# Minibinder against an Enterococcus recombinase family protein

Target, a recombinase family protein from Enterococcus (possibly one domain of it): MKYGYVRVSTRSQFEKETYLKQIEILKAEGVLEDNIFIENVSGKNTKDRPVFNNLIEILKENDTLIVTKLDRLARNTADALKIAELLTSKNITLNILNMGILDNKPSGKLMFTMFSAFAEFERNLIAERMLEGREYKRQNDLD

Starting design, a 92-residue minibinder: SERARRERRLEQLWEIPGRAQRAVDERGKEDDPEAAIAVLREVAASQREPKVRRLLELWAEHGRAEDAGDEEGARRYLAEIKRVAREIIYGQ

Co-folded model of the target and the binder:
Amino acid sequence: MKYGYVRVSTRSQFEKETYLKQIEILKAEGVLEDNIFIENVSGKNTKDRPVFNNLIEILKENDTLIVTKLDRLARNTADALKIAELLTSKNITLNILNMGILDNKPSGKLMFTMFSAFAEFERNLIAERMLEGREYKRQNDLD
Amino acid sequence: SERARRERRLEQLWEIPGRAQRAVDERGKEDDPEAAIAVLREVAASQREPKVRRLLELWAEHGRAEDAGDEEGARRYLAEIKRVAREIIYGQ
Repeated sequence: MKYGYVRVSTRSQFEKETYLKQIEILKAEGVLEDNIFIENVSGKNTKDRPVFNNLIEILKENDTLIVTKLDRLARNTADALKIAELLTSKNITLNILNMGILDNKPSGKLMFTMFSAFAEFERNLIAERMLEGREYKRQNDLD
Repeated sequence: SERARRERRLEQLWEIPGRAQRAVDERGKEDDPEAAIAVLREVAASQREPKVRRLLELWAEHGRAEDAGDEEGARRYLAEIKRVAREIIYGQ
């Protein structure tokens, strides 16, 4: 069975339109509306994912989890890889529409190689961005 | 900024594996490890950019080494994949 996972903030009209677009895309992929799981990150606890955790417990062998983009699923490629490893250990397919399919089939196993290789560079680029932000704040604080 | 260019190159780089996987799946070869690797080699041969072609070739060879149980070969190919990907992202 196909399931969809959507992350949304309801703080702006733009984010509401993005949420509706995710649902539209998931339905076009054959996900029934009742199988679309929606996580609202507008609250104070944006790290807690009770909807996602419940979805992971519901998913069964031969199910497919579909997200429109990697950043709907995880903060980075390394975290997405951990989720994909968990899902494939249960024979569950992960389909990240803008990147590819991770499963236990030969083509899906090949994708794990590329996810692993690229996670290193993504971490490096994230670290560079954080250092730039810290340097900017330090300069402003001293002024 | 140079960081922003690297981020765009990483995003563009991701399109290549996804397109190659779709080529495997569209040919119905997703369940056949040797055929999936052969499709990757075909996609690699069609690439005009030398480093992109090399990346896809290394990806195919890594898959073959994994299937053969060649752990040392798989580790070497993965290291080469990372080296070539770094050259693409950083413009080297």

All structures and binding effects on this page are computed; nothing here has been measured.

## The site

Recombinases cut and rejoin DNA. The binding site modelled here runs along one long helix of the target. Its greasy strip is made of the target's L110, M111, M114, F115, F118, F121 and L125. Charged residues flank the strip toward the far end: E120, E122, E128, R129 and E132. At the near end, the target's K105, P106 and S107 sit close to a strand containing M99, G100 and I101.

The binder is a bundle of four helices. In the starting design, helix 1 covers much of the site, with L10, L13, W14 and P17 on the greasy strip and R3, R6 and E7 among the charges. A loop with E30 and D31 meets K105, and P33 at the start of helix 2 meets P106. Helix 3 adds L55, W59 and H62, and helix 4 adds I81, K82, A85, R86 and I89.

In each section below, a mutant is compared with the parent sequence, meaning the best design so far.

## E30→L + K82→F

This mutant joins a loop replacement to one on helix 4, and its predicted binding is weaker than the parent's. In the parent, E30 lies against the target's K105, and its backbone hydrogen-bonds to the backbone of S107. K82 rests on A117 and forms a salt bridge with E120. In the mutant, L30 makes only slight contact with K105, P106 and S107, while F82 lies on E120 and F121. The binder's D25 also loses its hydrogen bond to S107. Phenylalanine has no charge to offer E120, which may be part of the cost, but the pair does not show which replacement matters more. The parent sequence stays as it was.

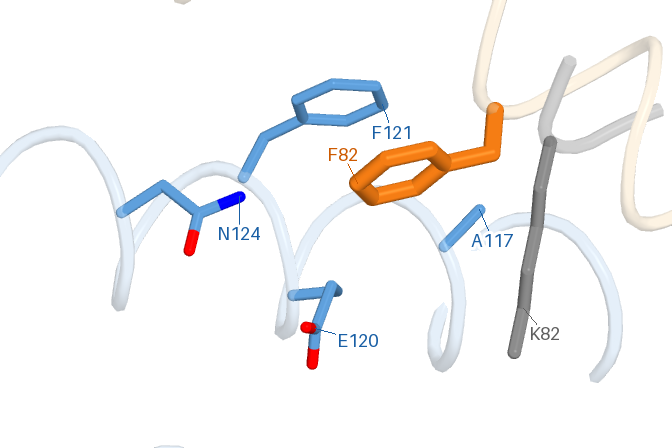
Close-up of K82→F, with the old side chain in gray, the new one in orange and the target's A117, E120, F121 and N124 in blue. The close-ups each come from a single predicted structure, whose polar contacts are dashed; only those that persist from model to model count as bonds in the text.

## L78→E

This single replacement on helix 4 is predicted to be harmless, with no clear change either way. L78 only grazes the target's T113 and A117, and E78 only grazes S116. With so little contact before or after, the position probably has little influence on the interface, even when a greasy side chain becomes a charged one. The parent sequence is kept.

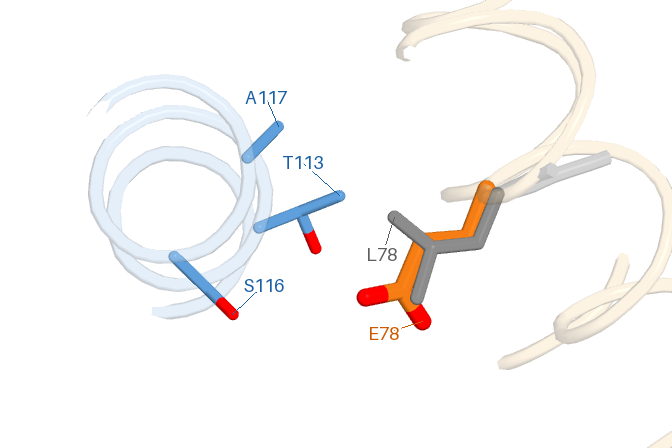
Close-up of L78→E beside the target's T113, S116 and A117.

## L40→K + L78→I

Here a helix 2 replacement is paired with one on helix 4, and the calculation strongly disfavors the mutant. L40 touches the target's L110 lightly, and L78 does the same to T113 and A117. The model does not settle on a reliable placement for the mutant, so its new contacts cannot be read. A charged lysine facing greasy L110 is one possible problem. Still, the light contacts of the parent do not explain so large a loss, and the two replacements are not separated. Neither is carried forward.

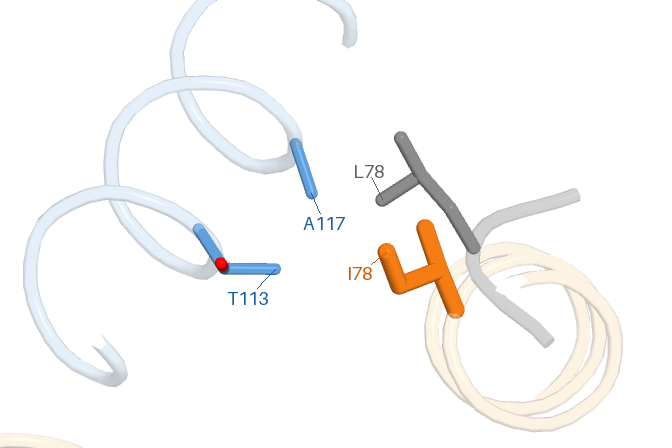
Close-up of L78→I beside the target's T113 and A117.

## Q21→N + I89→V

Both replacements in this mutant shorten a side chain, one on helix 1 and one on helix 4, and predicted binding is weaker. The side chain of Q21 hydrogen-bonds to the backbone of the target's I101 and S107 and also lies against I101 and M111. N21 keeps the hydrogen bonds and the M111 contact but no longer packs against I101. V89 stays on F121, as I89 does. Nearby, the binder's L10 gains contact with F121, and R22 reaches L97. These gains do not make up the difference. The smaller side chains may simply fill less space, though the shares of the two cannot be told apart. The parent sequence is unchanged.

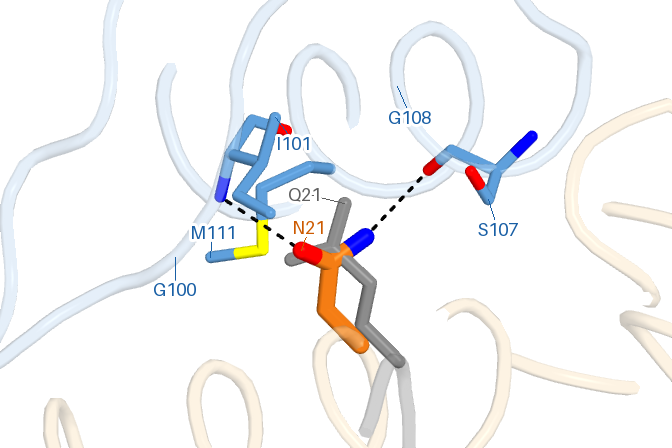
Close-up of Q21→N beside the target's G100, I101, S107, G108 and M111.

## G18→D + I81→L

This mutant, with one replacement on helix 1 and one on helix 4, is predicted to be harmless, about level with the parent. G18 makes light contact with the target's M99 and M111, while D18 rests more firmly on M99. I81 packs against M114, and L81 does too. Isoleucine and leucine are similar in size and equally greasy, which probably explains why M114 stays covered. The added M99 contact brings no visible benefit. The parent sequence stays in place.

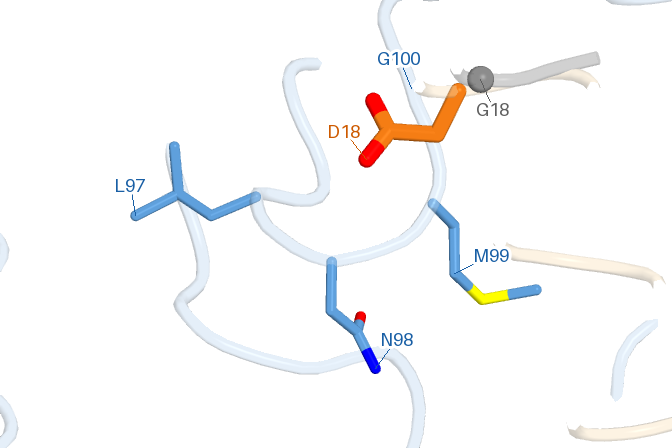
Close-up of G18→D beside the target's L97, N98, M99 and G100.

## L55→V + K82→V

Two valines, one on helix 3 and one on helix 4, make the modelled interaction much weaker. L55 packs on the target's M114, but V55 scarcely reaches it. V82 sits against A117, E120 and F121 without the salt bridge that K82 makes to E120. The binder's L78 gains contact with A117, while R6 loses L125 and L10 loses E122. A smaller side chain at 55 and a missing charge at 82 could both contribute, but this mutant cannot separate them. The parent sequence remains the reference.

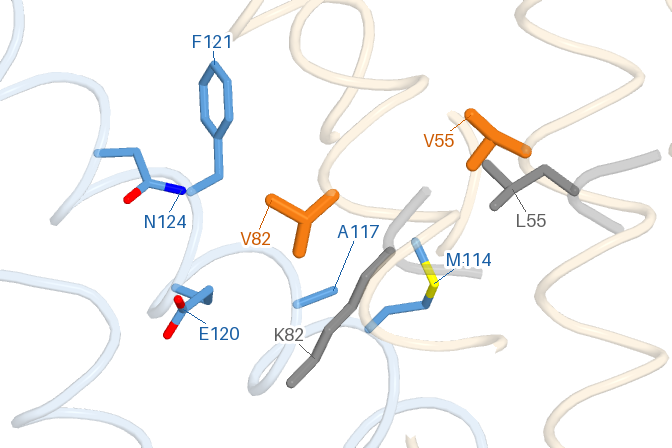
Close-up of L55→V and K82→V beside the target's M114, A117, E120, F121 and N124.

## E30→N + K82→F

In this mutant, asparagine enters the loop and phenylalanine enters helix 4, and the pair is disfavored by the calculation. N30 keeps only faint contact with the target's K105, P106 and S107, and the backbone hydrogen bond to S107 is gone. F82 moves onto F121 and N124, leaving E120 without its salt bridge. Elsewhere, L78 gains A117, but L55 loses M114. Asparagine is polar but uncharged, so it cannot attract K105 as glutamate can, which may add to the loss. The two effects remain entangled, and the parent sequence is retained.

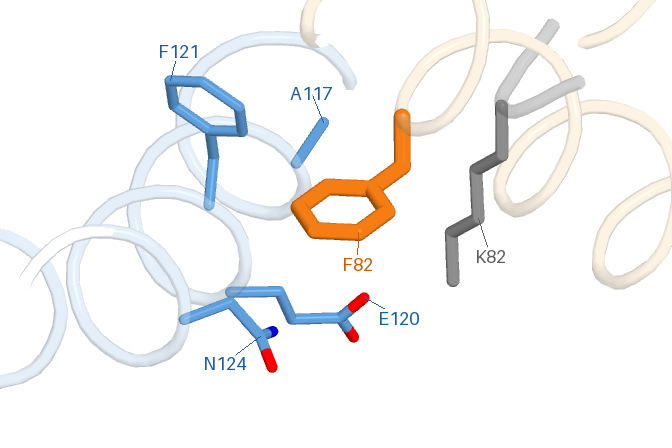
Close-up of K82→F beside the target's A117, E120, F121 and N124.

## L55→Y

This lone replacement on helix 3 is predicted to be very harmful. L55 packs on the target's M114; Y55 leaves it for F118. The binder's neighbors change as well: P17 loses M111, and W59 loses both its packing on L110 and its hydrogen bond to that residue's backbone. New contacts from Q21 to S107 and from R22 to N95 and I96 do not compensate. Tyrosine is much bulkier than leucine, so it probably fits poorly in the space beside M114. The parent sequence still holds.

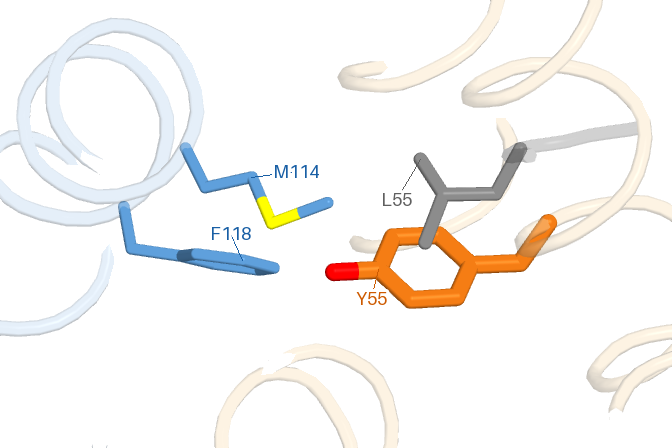
Close-up of L55→Y beside the target's M114 and F118.

## E11→Q + W14→Y

Both replacements are on helix 1, and together they make predicted binding stronger. Neither E11 nor Q11 has a steady contact with the target. W14 lies on the target's M99, M114, F115 and F118. Y14 keeps M99 and F118, gives up M114 and F115, and both packs on and hydrogen-bonds to T77. Tyrosine combines an aromatic ring with a polar hydroxyl, which may suit a spot where greasy residues lie next to a threonine. The contacts point to position 14, but the pair does not prove it. Both replacements are carried forward in the new parent sequence.

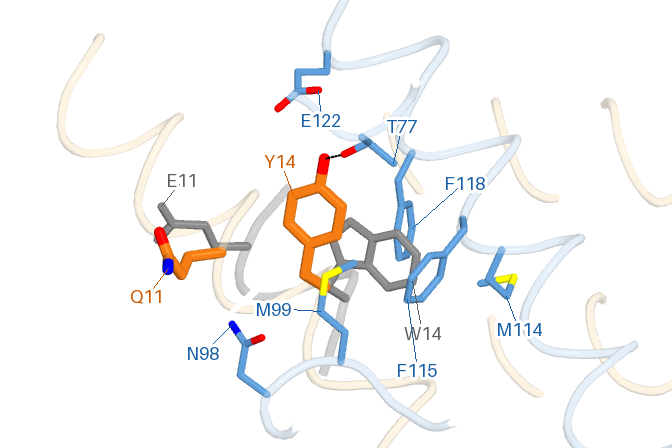
Close-up of E11→Q and W14→Y beside the target's T77, N98, M99, M114, F115, F118 and E122.

## P33→M

This replacement at the start of helix 2 is favored by the calculation. P33 packs on the target's P106; M33 keeps that contact and adds L110. Methionine is longer than proline and also greasy, so it can plausibly cover more of this greasy patch. As the only change, it can be credited with the predicted gain. M33 joins Q11 and Y14 in the parent sequence.

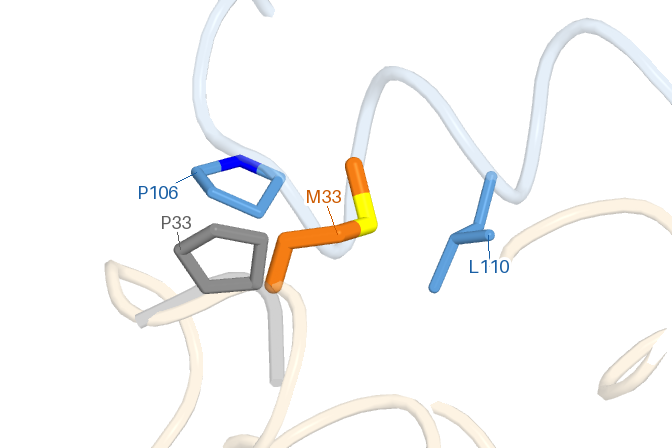
Close-up of P33→M beside the target's P106 and L110.

## Y90→E

At the end of helix 4, this replacement leaves the modelled interaction about as strong as before. Y90 lies on the target's L125 and E128 and hydrogen-bonds to E128. E90 instead places a second negative charge near E128. Those contacts would suggest a loss, yet none appears, and they do not explain why. The parent sequence keeps Y90.

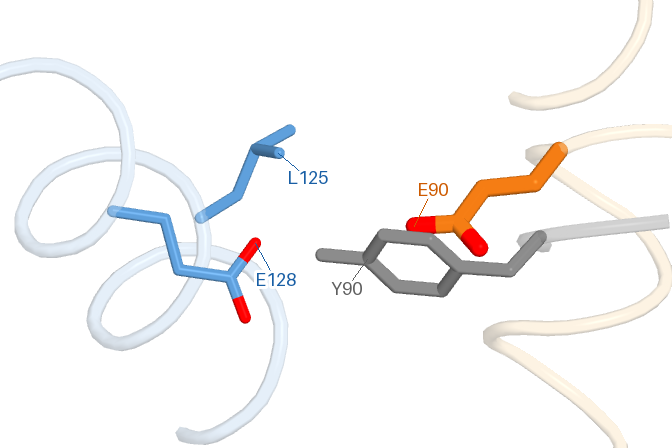
Close-up of Y90→E beside the target's L125 and E128.

## R3→E + E30→L

This mutant reverses a charge on helix 1 and also changes the loop, and its predicted binding is far weaker. R3 forms a salt bridge with the target's E132 and packs on R129, despite the like charge there. E30 contributes its backbone hydrogen bond to S107. With both replaced, the prediction gives no dependable arrangement of the two proteins. A glutamate at 3 would probably repel E132, but the loop replacement may share the blame. Neither is kept.

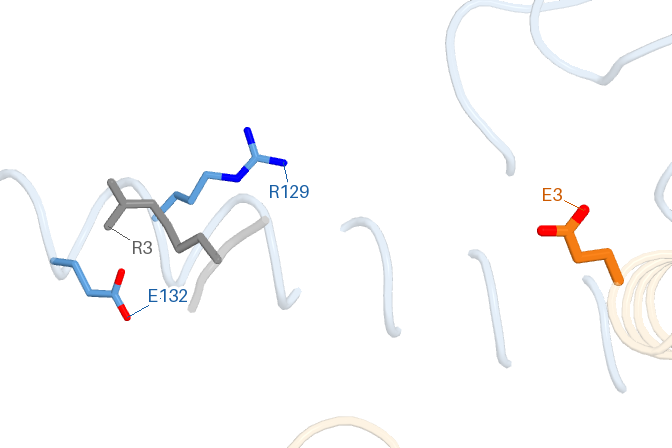
Close-up of R3→E, laid onto the parent's pose, beside the target's R129 and E132.

## Q21→S + Y90→F

One polar side chain is shortened on helix 1 and one hydroxyl is removed on helix 4; the calculation strongly disfavors the result. Q21 hydrogen-bonds to the backbone of the target's I101 and S107 and packs on I101 and M111. Y90 holds E128 and L125. The mutant's placement is too uncertain to show what replaces these contacts. Serine is considerably shorter than glutamine and may not span the same distance, although the effect of F90 is not isolated. The parent sequence stands.

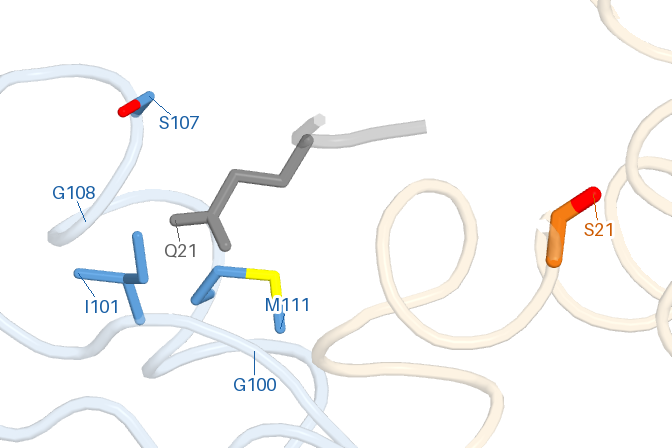
Close-up of Q21→S, laid onto the parent's pose, beside the target's G100, I101, S107, G108 and M111.

## K82→F

Tested alone on helix 4 of the current parent, this replacement is predicted to be severely harmful. K82 packs on the target's A117, E120 and F121 and forms a salt bridge with E120. With F82, the model finds no trustworthy position for the binder. The likeliest reason is the loss of the positive charge facing E120, and here no second replacement clouds the result. K82 stays in the parent sequence.

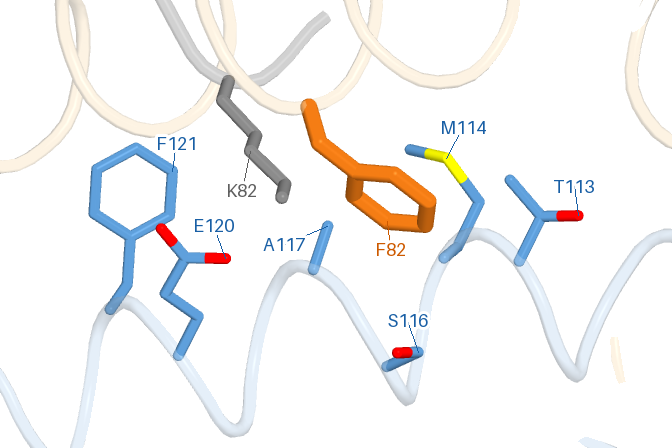
Close-up of K82→F, laid onto the parent's pose, beside the target's T113, M114, S116, A117, E120 and F121.

## E30→I + Y90→R

This combination of a loop replacement and one at the end of helix 4 makes the modelled interaction far weaker. E30 hydrogen-bonds through its backbone to the backbone of the target's S107, while Y90 contacts L125 and E128. The mutant has no well-defined pose from which to read new contacts. An arginine at 90 could in principle attract E128, so charge at that position does not account for the loss. The contacts leave the cause open, and the parent sequence is unchanged.

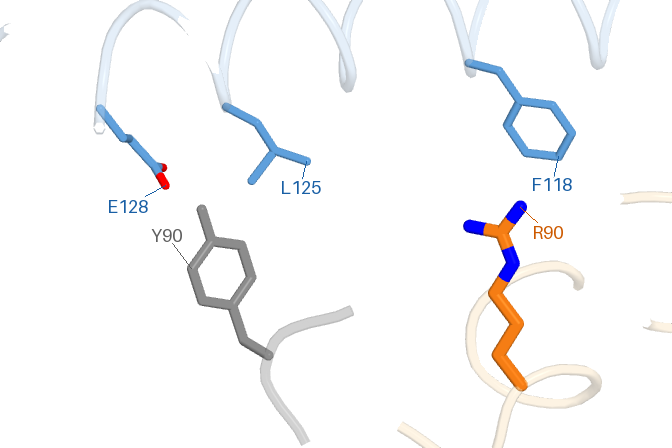
Close-up of Y90→R, laid onto the parent's pose, beside the target's F118, L125 and E128.

## P17→A + D25→I

Two replacements on helix 1 come together here, and predicted binding is stronger. P17 packs on the target's M111, M114 and F118, whereas the smaller A17 keeps only M111. D25 hydrogen-bonds to S107, whereas I25 just brushes I101 and S107. Direct contacts therefore shrink at both positions and do not explain the gain. Other binder residues shift: R6 gains a salt bridge with E128, L10 packs on F118 and R3 on E132, while R86 loses its salt bridge with E128. The added contacts on helix 1 may help, but neither replacement can be credited alone. Both enter the parent sequence.

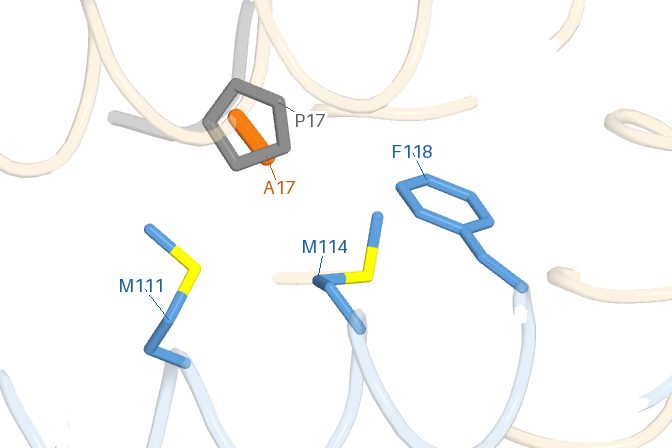
Close-up of P17→A beside the target's M111, M114 and F118.

## Q11→T + Q21→I

Both replacements are on helix 1, and together they are predicted to be extremely harmful. Q11 only brushes the target's N98. Q21 again provides the side-chain hydrogen bonds to the backbone of I101 and S107, along with packing on I101 and M111. No reliable pose emerges for the mutant. Isoleucine is greasy but cannot make those side-chain hydrogen bonds, a probable cause of the loss, though T11 is not ruled out. The parent sequence remains the best design.

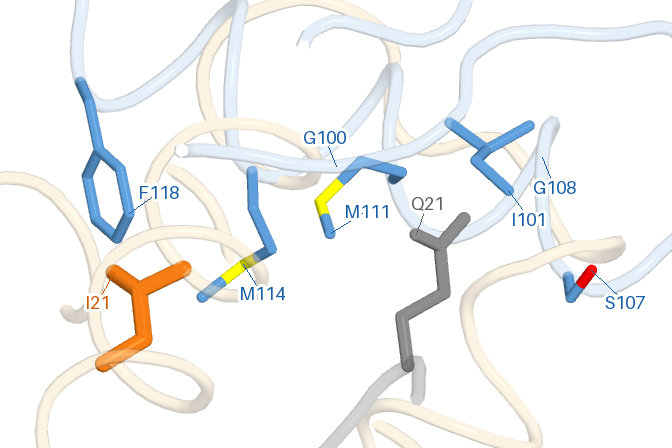
Close-up of Q21→I, laid onto the parent's pose, beside the target's G100, I101, S107, G108, M111, M114 and F118.

## The final design

The best design carries E11→Q, W14→Y, P17→A, D25→I and P33→M, and its predicted binding is far stronger than that of the starting design.

Final design: SERARRERRLQQLYEIAGRAQRAVIERGKEDDMEAAIAVLREVAASQREPKVRRLLELWAEHGRAEDAGDEEGARRYLAEIKRVAREIIYGQ

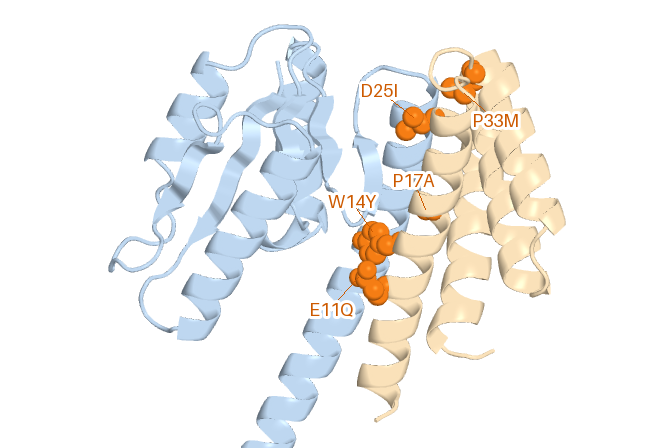
The whole final complex, with the target in pale blue, the binder in pale orange and the side chains that differ from the start as orange spheres.

## What this target wants from a binder

The predictions favor a greasy surface along the target's long helix, with polar and charged side chains placed where they find partners. On helix 1, L10 and L13 cover F118, and Y14 adds T77 to its greasy contacts. Position 21 favors glutamine: asparagine, serine and isoleucine all appear in weaker mutants, though always beside another replacement.

Position 55 favors leucine against M114. Tyrosine is harmful there by itself, and valine appears in a much weaker pair. Position 82 favors lysine facing E120; phenylalanine fails alone, and valine does poorly in company. At position 33, methionine is the clearest single gain, reaching both P106 and L110.

Some lessons are less certain. Keeping E30 in the loop looks prudent, since leucine, asparagine and isoleucine all occur in weaker mutants, but none is tested alone. The same caution applies to R3 near E132. The gain from A17 and I25 belongs to the pair and lacks a clear explanation in the contacts.

Other positions look more forgiving. L78 accepts glutamate, Y90 accepts glutamate, and D18 with L81 changes little. Overall, the predictions advise against removing the charge that faces E120, crowding M114, or giving up the hydrogen bonds to the backbone of I101 and S107.